Student: The target is an adenylate/guanylate cyclase domain-containing protein from Alphaproteobacteria.

Target sequence: MIDAKPQRRLAAILAADVVGHSRLMGKDEEGTLAALTSHHVDLIEPCIAEHQGRLVKTTGDGLLVEFASVVDAVRCAVAVQEGMRPRNAEMPEDKQILF

Starting binder: EIYIKLTLSKDKDGKFKVTVDGERYPDIEFYLFPDPEFNRPVLAIYVPQNDSGGRLRVYAVEDDDDDEVEIRLPE

Predicted starting complex, target first:
Amino acid sequence: MIDAKPQRRLAAILAADVVGHSRLMGKDEEGTLAALTSHHVDLIEPCIAEHQGRLVKTTGDGLLVEFASVVDAVRCAVAVQEGMRPRNAEMPEDKQILF
Amino acid sequence: EIYIKLTLSKDKDGKFKVTVDGERYPDIEFYLFPDPEFNRPVLAIYVPQNDSGGRLRVYAVEDDDDDEVEIRLPE
């Protein structure tokens, strides 16, 4: 869907990056990686599947997800952000992961 | 089913603005910007994590010349 096509339908790309990724990794590389992995496995990937997304690519601090529907992409993004709030509430501010 | 209607409009300076007509999620922001690789505007929808930090980005590509895009949210 991110390839150029002569289509008349909307396509949506959800892009996530970690705010201050280099800073977080510099402070605690192992802990930051563990937290990111937990969020991906326990929150983000289930949200993607629930909303019919297709994971296109992951990078160290980011991911791209393709949706055939803008509504599904927005719902997925909202669900991820809502799930992150309680996870971050358990963390000190300087360790919180913001997408 | 929740339904978000996005409308492109021009302000007095000739710049495009996106307006929302329908139920909204709090603090969702909309931006239009040019993307030279696509040769057309890209609608960016930012979904914040809280009121001061973090934004997931949803990029929607308009598939015609309409100045209106409809987003339907499931229940």
């Amino acid at each position: 869907m991110i390839d150029a096509k002569p289509q008349r339908r909307l396509a949506a790309i959800l892009a996530a990056d970690v705010v201050g990724h280099s800073r977080l990794m510099g402070k605690d590389e192992e802990g930051t990686l563990a937290a990111l992995t937990s969020h991906h496995v326990d929150l983000i990937e289930p949200c993607i599947a629930e909303h019919q997304g297709r994971l296109v690519k992951t990078t160290g601090d980011g991911l791209l997800v393709e949706f055939a529907s803008v509504v599904d992409a927005v719902r997925c993004a909202v669900a991820v952000q809502e799930g992150m709030r309680p996870r971050n509430a358990e963390m000190p501010e300087d360790k919180q992961i913001l997408f | 089913e929740i339904y978000i209607k996005l409308t492109l409009s021009k302000d007095k300076d000739g710049k495009f603005k996106v307006t929302v007509d329908g139920e909204r999620y709090p603090d969702i922001e909309f931006y239009l910007f040019p993307d030279p690789e696509f040769n057309r505007p890209v609608l960016a929808i930012y979904v914040p994590q809280n009121d001061s930090g973090g934004r997931l980005r949803v990029y929607a590509v308009e598939d015609d010349d309409d100045d209106e895009v409809e987003i339907r949210l499931p229940e």

Tutor: Every structure here, and every gain, loss or tie in binding, is computed rather than measured.

Student: What is the expected outcome of the binder changes I45F and E75Y?

Tutor: Diminished binding is predicted. They add aromatic rings to strand 4 and the tail, but neither design has a reliable pose, so contacts cannot explain it. The start remains the running best.

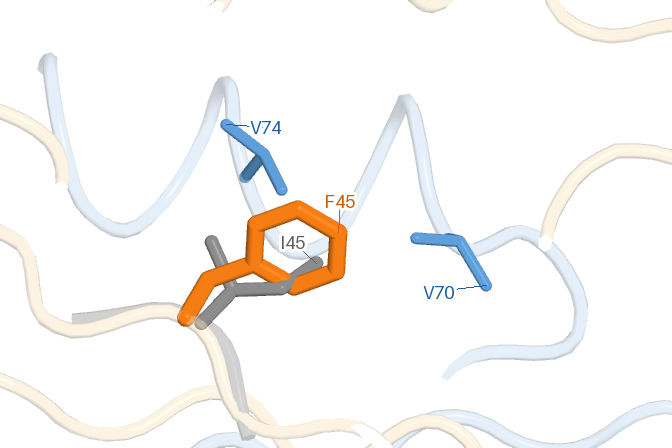
I45F near target V70 and V74, with the old side chain gray, the new one orange and target residues blue. Dashes in these pictures mark polar contacts in a single prediction; the text goes by what most predictions agree on, which may be fewer bonds.

Student: Do Y25I and L56N weaken binding?

Tutor: Yes, in the prediction, so both are dropped. A loop loses a ring and strand 5 trades a hydrophobic side chain for an amide, with the docking still uncertain.

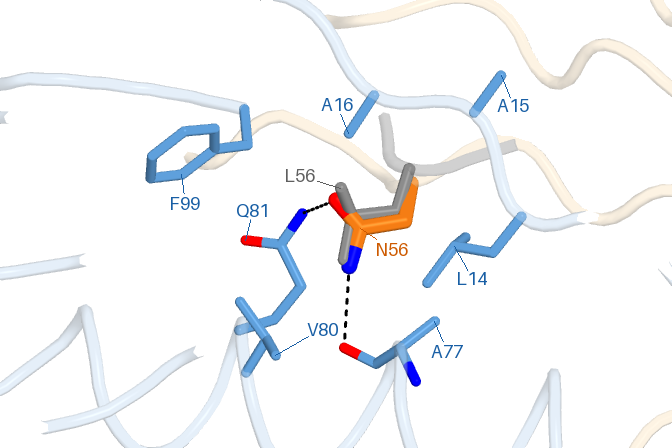
L56N with target L14, A16, V80 and F99.

Student: Classify Q49M with V58I as affinity-enhancing, affinity-reducing or neutral.

Tutor: Predicted to be affinity-reducing. The loop at 49 loses an amide and strand 5 gains bulk, but no trustworthy pose shows why that hurts. Neither stays.

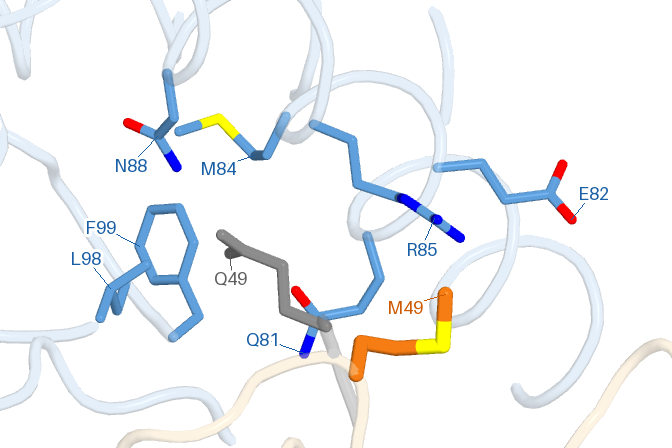
Q49M with target Q81, M84, R85 and N88.

Student: What should I expect from Y25N, R55L and V58A?

Tutor: Weaker predicted binding. A ring and a charge leave the loops, and strand 5 loses bulk. The placement is still unresolved, and the start stands.

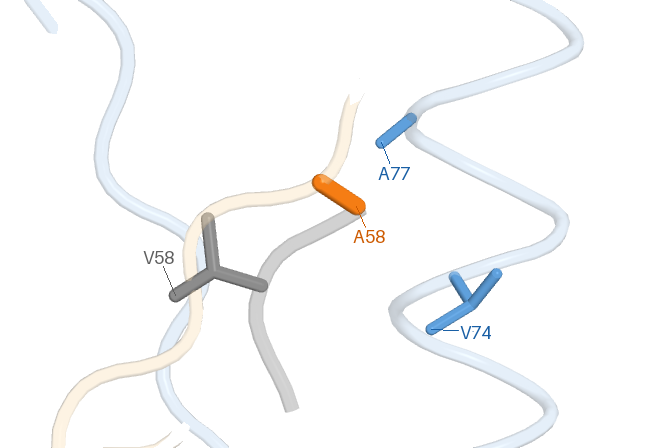
V58A with target V74 and A77, the old binder overlaid on the new pose.

Student: Do R55Y, L56M and D64E weaken binding?

Tutor: No, they are predicted to strengthen it, and this candidate becomes the running best. A credible pose appears. Binder M56, on strand 5, nestles among target L14, A16, A77, V80, Q81 and F99, a largely hydrophobic pocket that plausibly suits a flexible, nonpolar chain. In the loop, binder Y55 makes a backbone hydrogen bond with target F99, while binder E64 has no lasting contact. The three changes come together, so none earns sole credit.

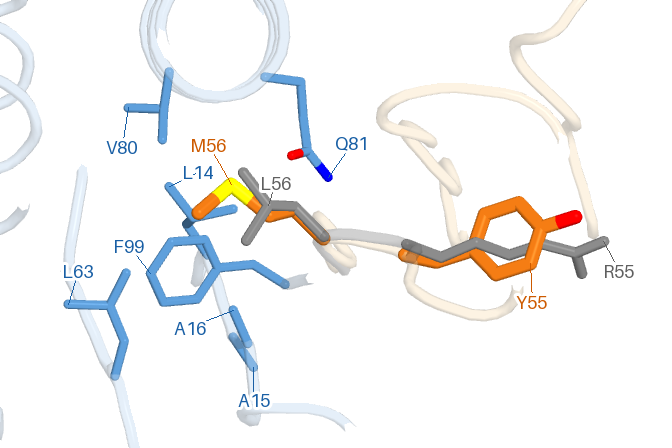
L56M and R55Y with target L14, A16, V80, Q81 and F99.

Student: How would you classify S52K?

Tutor: Neutral in the prediction, so it is not kept. The loop serine grazes target L98, whereas lysine forms a salt bridge with target E93. Binder I4 and D21 gain contacts with target V71 and R75, but binder R57 and I71 stop packing against target A15 and V74. The gains and losses may cancel.

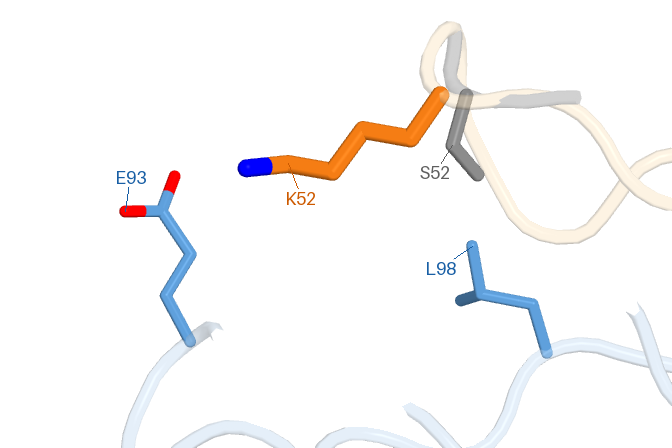
S52K with target E93 and L98.

Student: What is the expected outcome of E62F?

Tutor: Binding is predicted to improve, and the change joins the running best. The loop glutamate touches target A11 and bonds to its backbone; phenylalanine instead rests on target L10, plausibly a good partner for a nonpolar ring. Binder Y25 also gains a hydrogen bond to target E82, although binder V61 loses its hold on target L10 and A11, and binder R57 its packing on target A15.

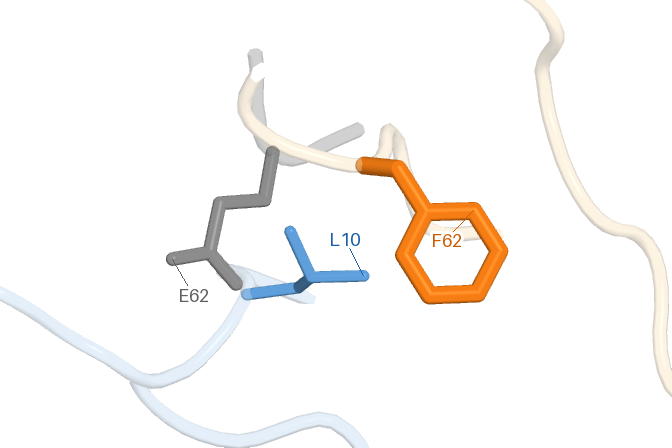
E62F with target L10, the old binder overlaid on the new pose.

Student: Does Q49S weaken binding?

Tutor: No, predicted binding looks unaffected, and Q49 stays. This loop glutamine hydrogen-bonds to target Q81 and N88 and lies against Q81 and M84, while serine only brushes target Q81 and L98. Those contacts apparently add little on balance.

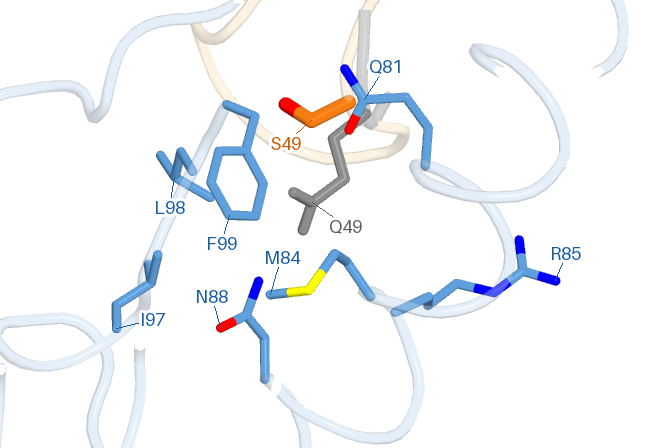
Q49S with target Q81, M84, N88 and L98.

Student: Where do A60Y and F62L fall?

Tutor: They are computed to be neutral, and neither is kept. On strand 5, alanine touches target L10, A12 and V70, but tyrosine retains only V70. Binder L62 lacks the phenylalanine's contact with target L10. These losses do not explain the tie.

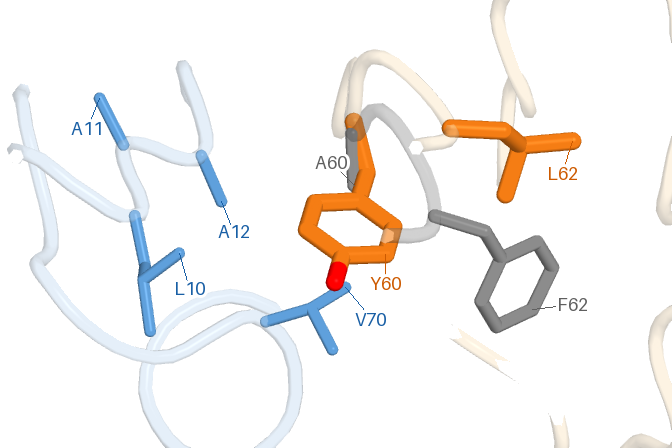
A60Y and F62L with target L10, A12 and V70.

Student: What do you expect from V47P, S52A and R72T?

Tutor: Diminished binding is expected, so all are discarded. On strand 4, binder V47 packs against target A77 and V78 and makes a backbone hydrogen bond to Q81. Proline, which lacks a backbone NH, keeps only A77. Binder Y25 and Q49 also lose packing on the same target helix, despite gains at binder R57 and V61. Binder positions 52 and 72 keep their contacts with target L98 and R75, making proline the likeliest culprit, though it is not isolated.

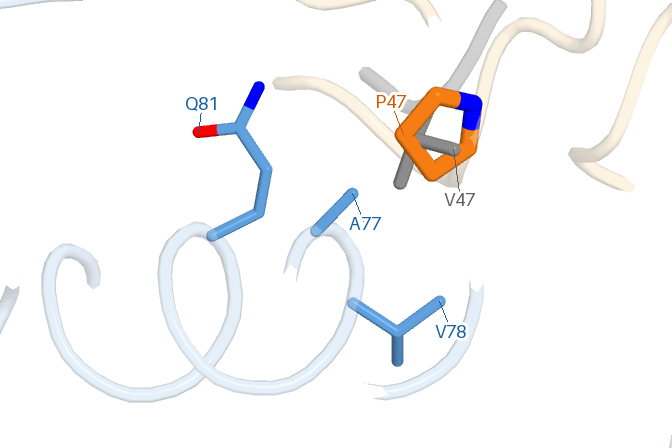
V47P with target A77, V78 and Q81.

Student: Do Y25R and P48K weaken binding?

Tutor: No, the prediction is stronger binding, and both loop changes carry forward. Binder Y25 lies on target V78 and hydrogen-bonds to E82, whereas arginine only skims them. Binder position 48 goes from grazing target Q81 to grazing Q81 and R85, and binder I71 loses target V71. The contacts leave this gain unexplained.

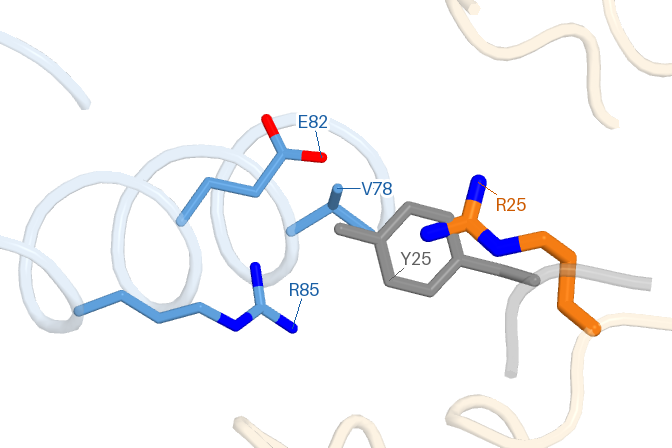
Y25R with target V78, E82 and R85.

Student: How do Y59I and E70R classify?

Tutor: As affinity-reducing, by prediction, and both are dropped. Binder position 59 keeps its backbone pairing with target I13, and position 70, on strand 6, remains at the fringe of target V71. Binder I71 regains target V71, but binder Q49 loses target M84 and binder A60 loses target L10 and A12. The cost may therefore be indirect.

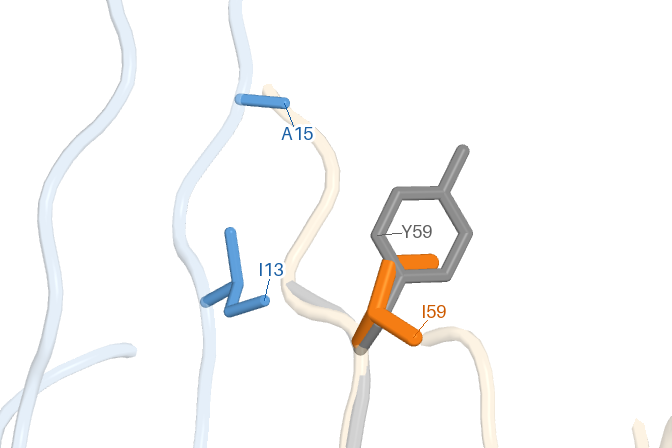
Y59I with target I13 and A15.

Student: What is the likely outcome of A60F and I71L?

Tutor: Predicted binding improves, giving a new running best. Binder F60 covers target L10 and V70, giving up alanine's contact with A12. On strand 6, binder position 71 shifts from target V74 to V71. Binder E1 gains a salt bridge with target R75, while binder V69 and L73 lose target V70 and R75. The nonpolar surfaces may fit better, but the credit cannot be divided.

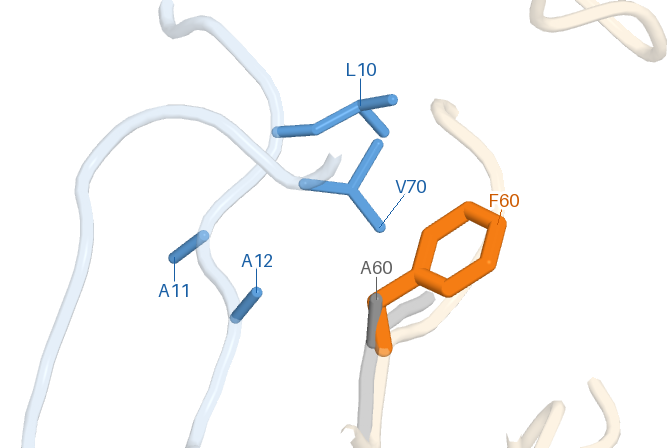
A60F with target L10, A12 and V70.

Student: Do N39D, F60A and E70R weaken binding?

Tutor: No, modelled binding looks unaffected, and the running best stands. Binder A60 retains target V70 but loses L10. Binder loop position 39 has no stable contact either way, and position 70 still only brushes target V71. The ring at 60 seems dispensable, unless the other changes compensate.

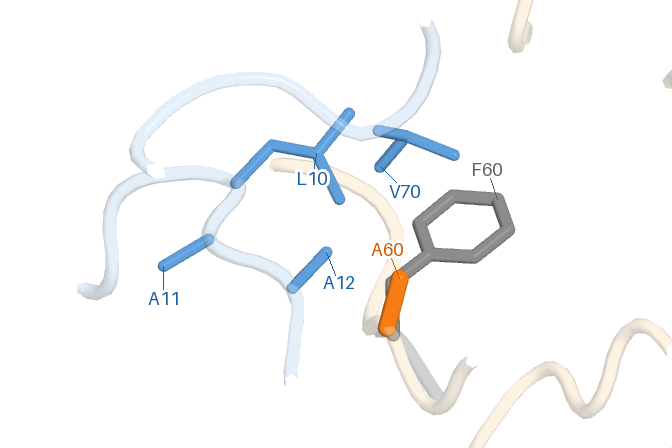
F60A with target L10 and V70.

Student: How would you classify K5P with L73I?

Tutor: Predicted to be strongly affinity-reducing, so neither stays. Binder position 5 makes no steady target contact, but proline could disrupt strand 1 and the fold. Binder position 73 keeps target V74. Binder S52 loses target L98, and binder R72 loses both its backbone hydrogen bond and its like-charge proximity to target R75, which binder P74 now touches. Either change could be responsible.

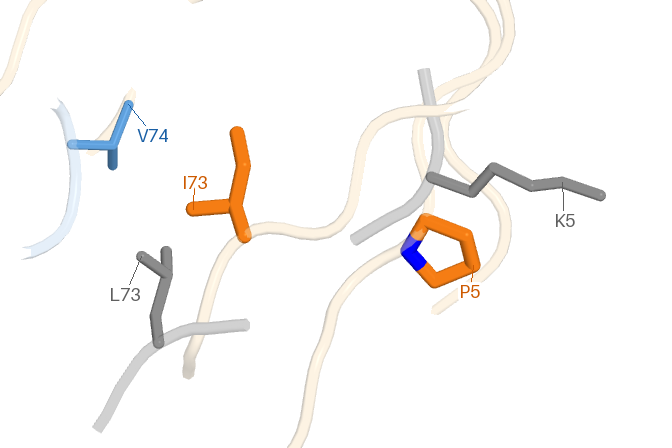
L73I and K5P with target V74, the old binder overlaid on the new pose.

Student: What is the expected outcome of M56K and Y59L?

Tutor: Greatly diminished binding is predicted, and both are rejected. No reliable pose remains to show the pocket contacts of binder M56 or the pairing of binder Y59 with target I13. Burying a charge beside target L14, V80 and F99 is the likely problem, though Y59L may contribute.

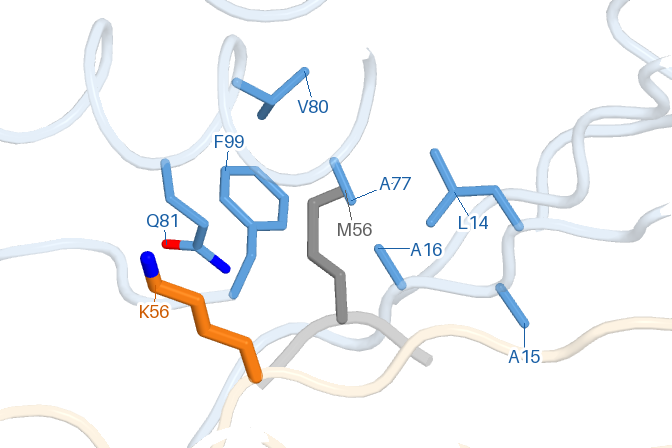
M56K with target L14, A16, A77, V80, Q81 and F99.

Student: Which design is best overall?

Tutor: The one carrying Y25R, P48K, R55Y, L56M, A60F, E62F, D64E and I71L. It has a confidently modelled interface and is predicted to bind far better than the start.

Final binder: EIYIKLTLSKDKDGKFKVTVDGERRPDIEFYLFPDPEFNRPVLAIYVKQNDSGGYMRVYFVFDEDDDEVELRLPE

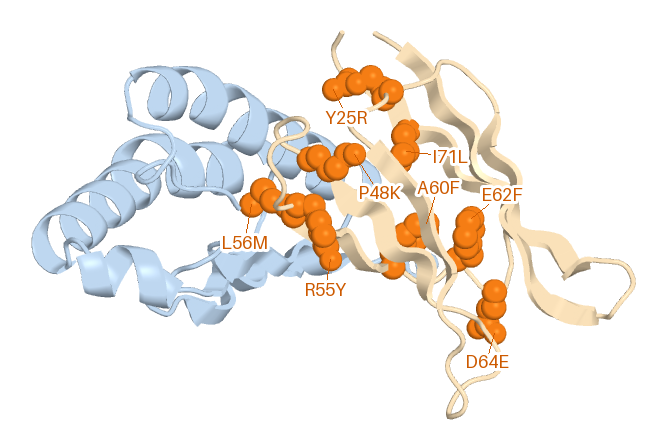
The final complex, with the target pale blue, the binder pale orange and side chains that differ from the start as orange spheres.

Student: What does this target want from a binder?

Tutor: The predictions favor methionine at binder position 56, in the pocket around target L14, V80 and F99. Around it, the backbones of binder Y55, R57 and Y59 pair with target F99, A15 and I13, and R57 forms a salt bridge with target D17.

They also favor nonpolar side chains at binder positions 45, 47, 58, 60, 71 and 73, along the target helix from V70 to V78, though 60 need not be large. At the edges, binder E1 pairs with target R75, while binder positions 49 and 52 tolerate other polar residues. Extra contacts alone do not ensure a predicted gain.

The predictions argue against polar or charged residues at binder position 56, proline at strand positions 5 and 47, and replacing Y59 with an aliphatic residue, although each warning comes from candidates with several changes.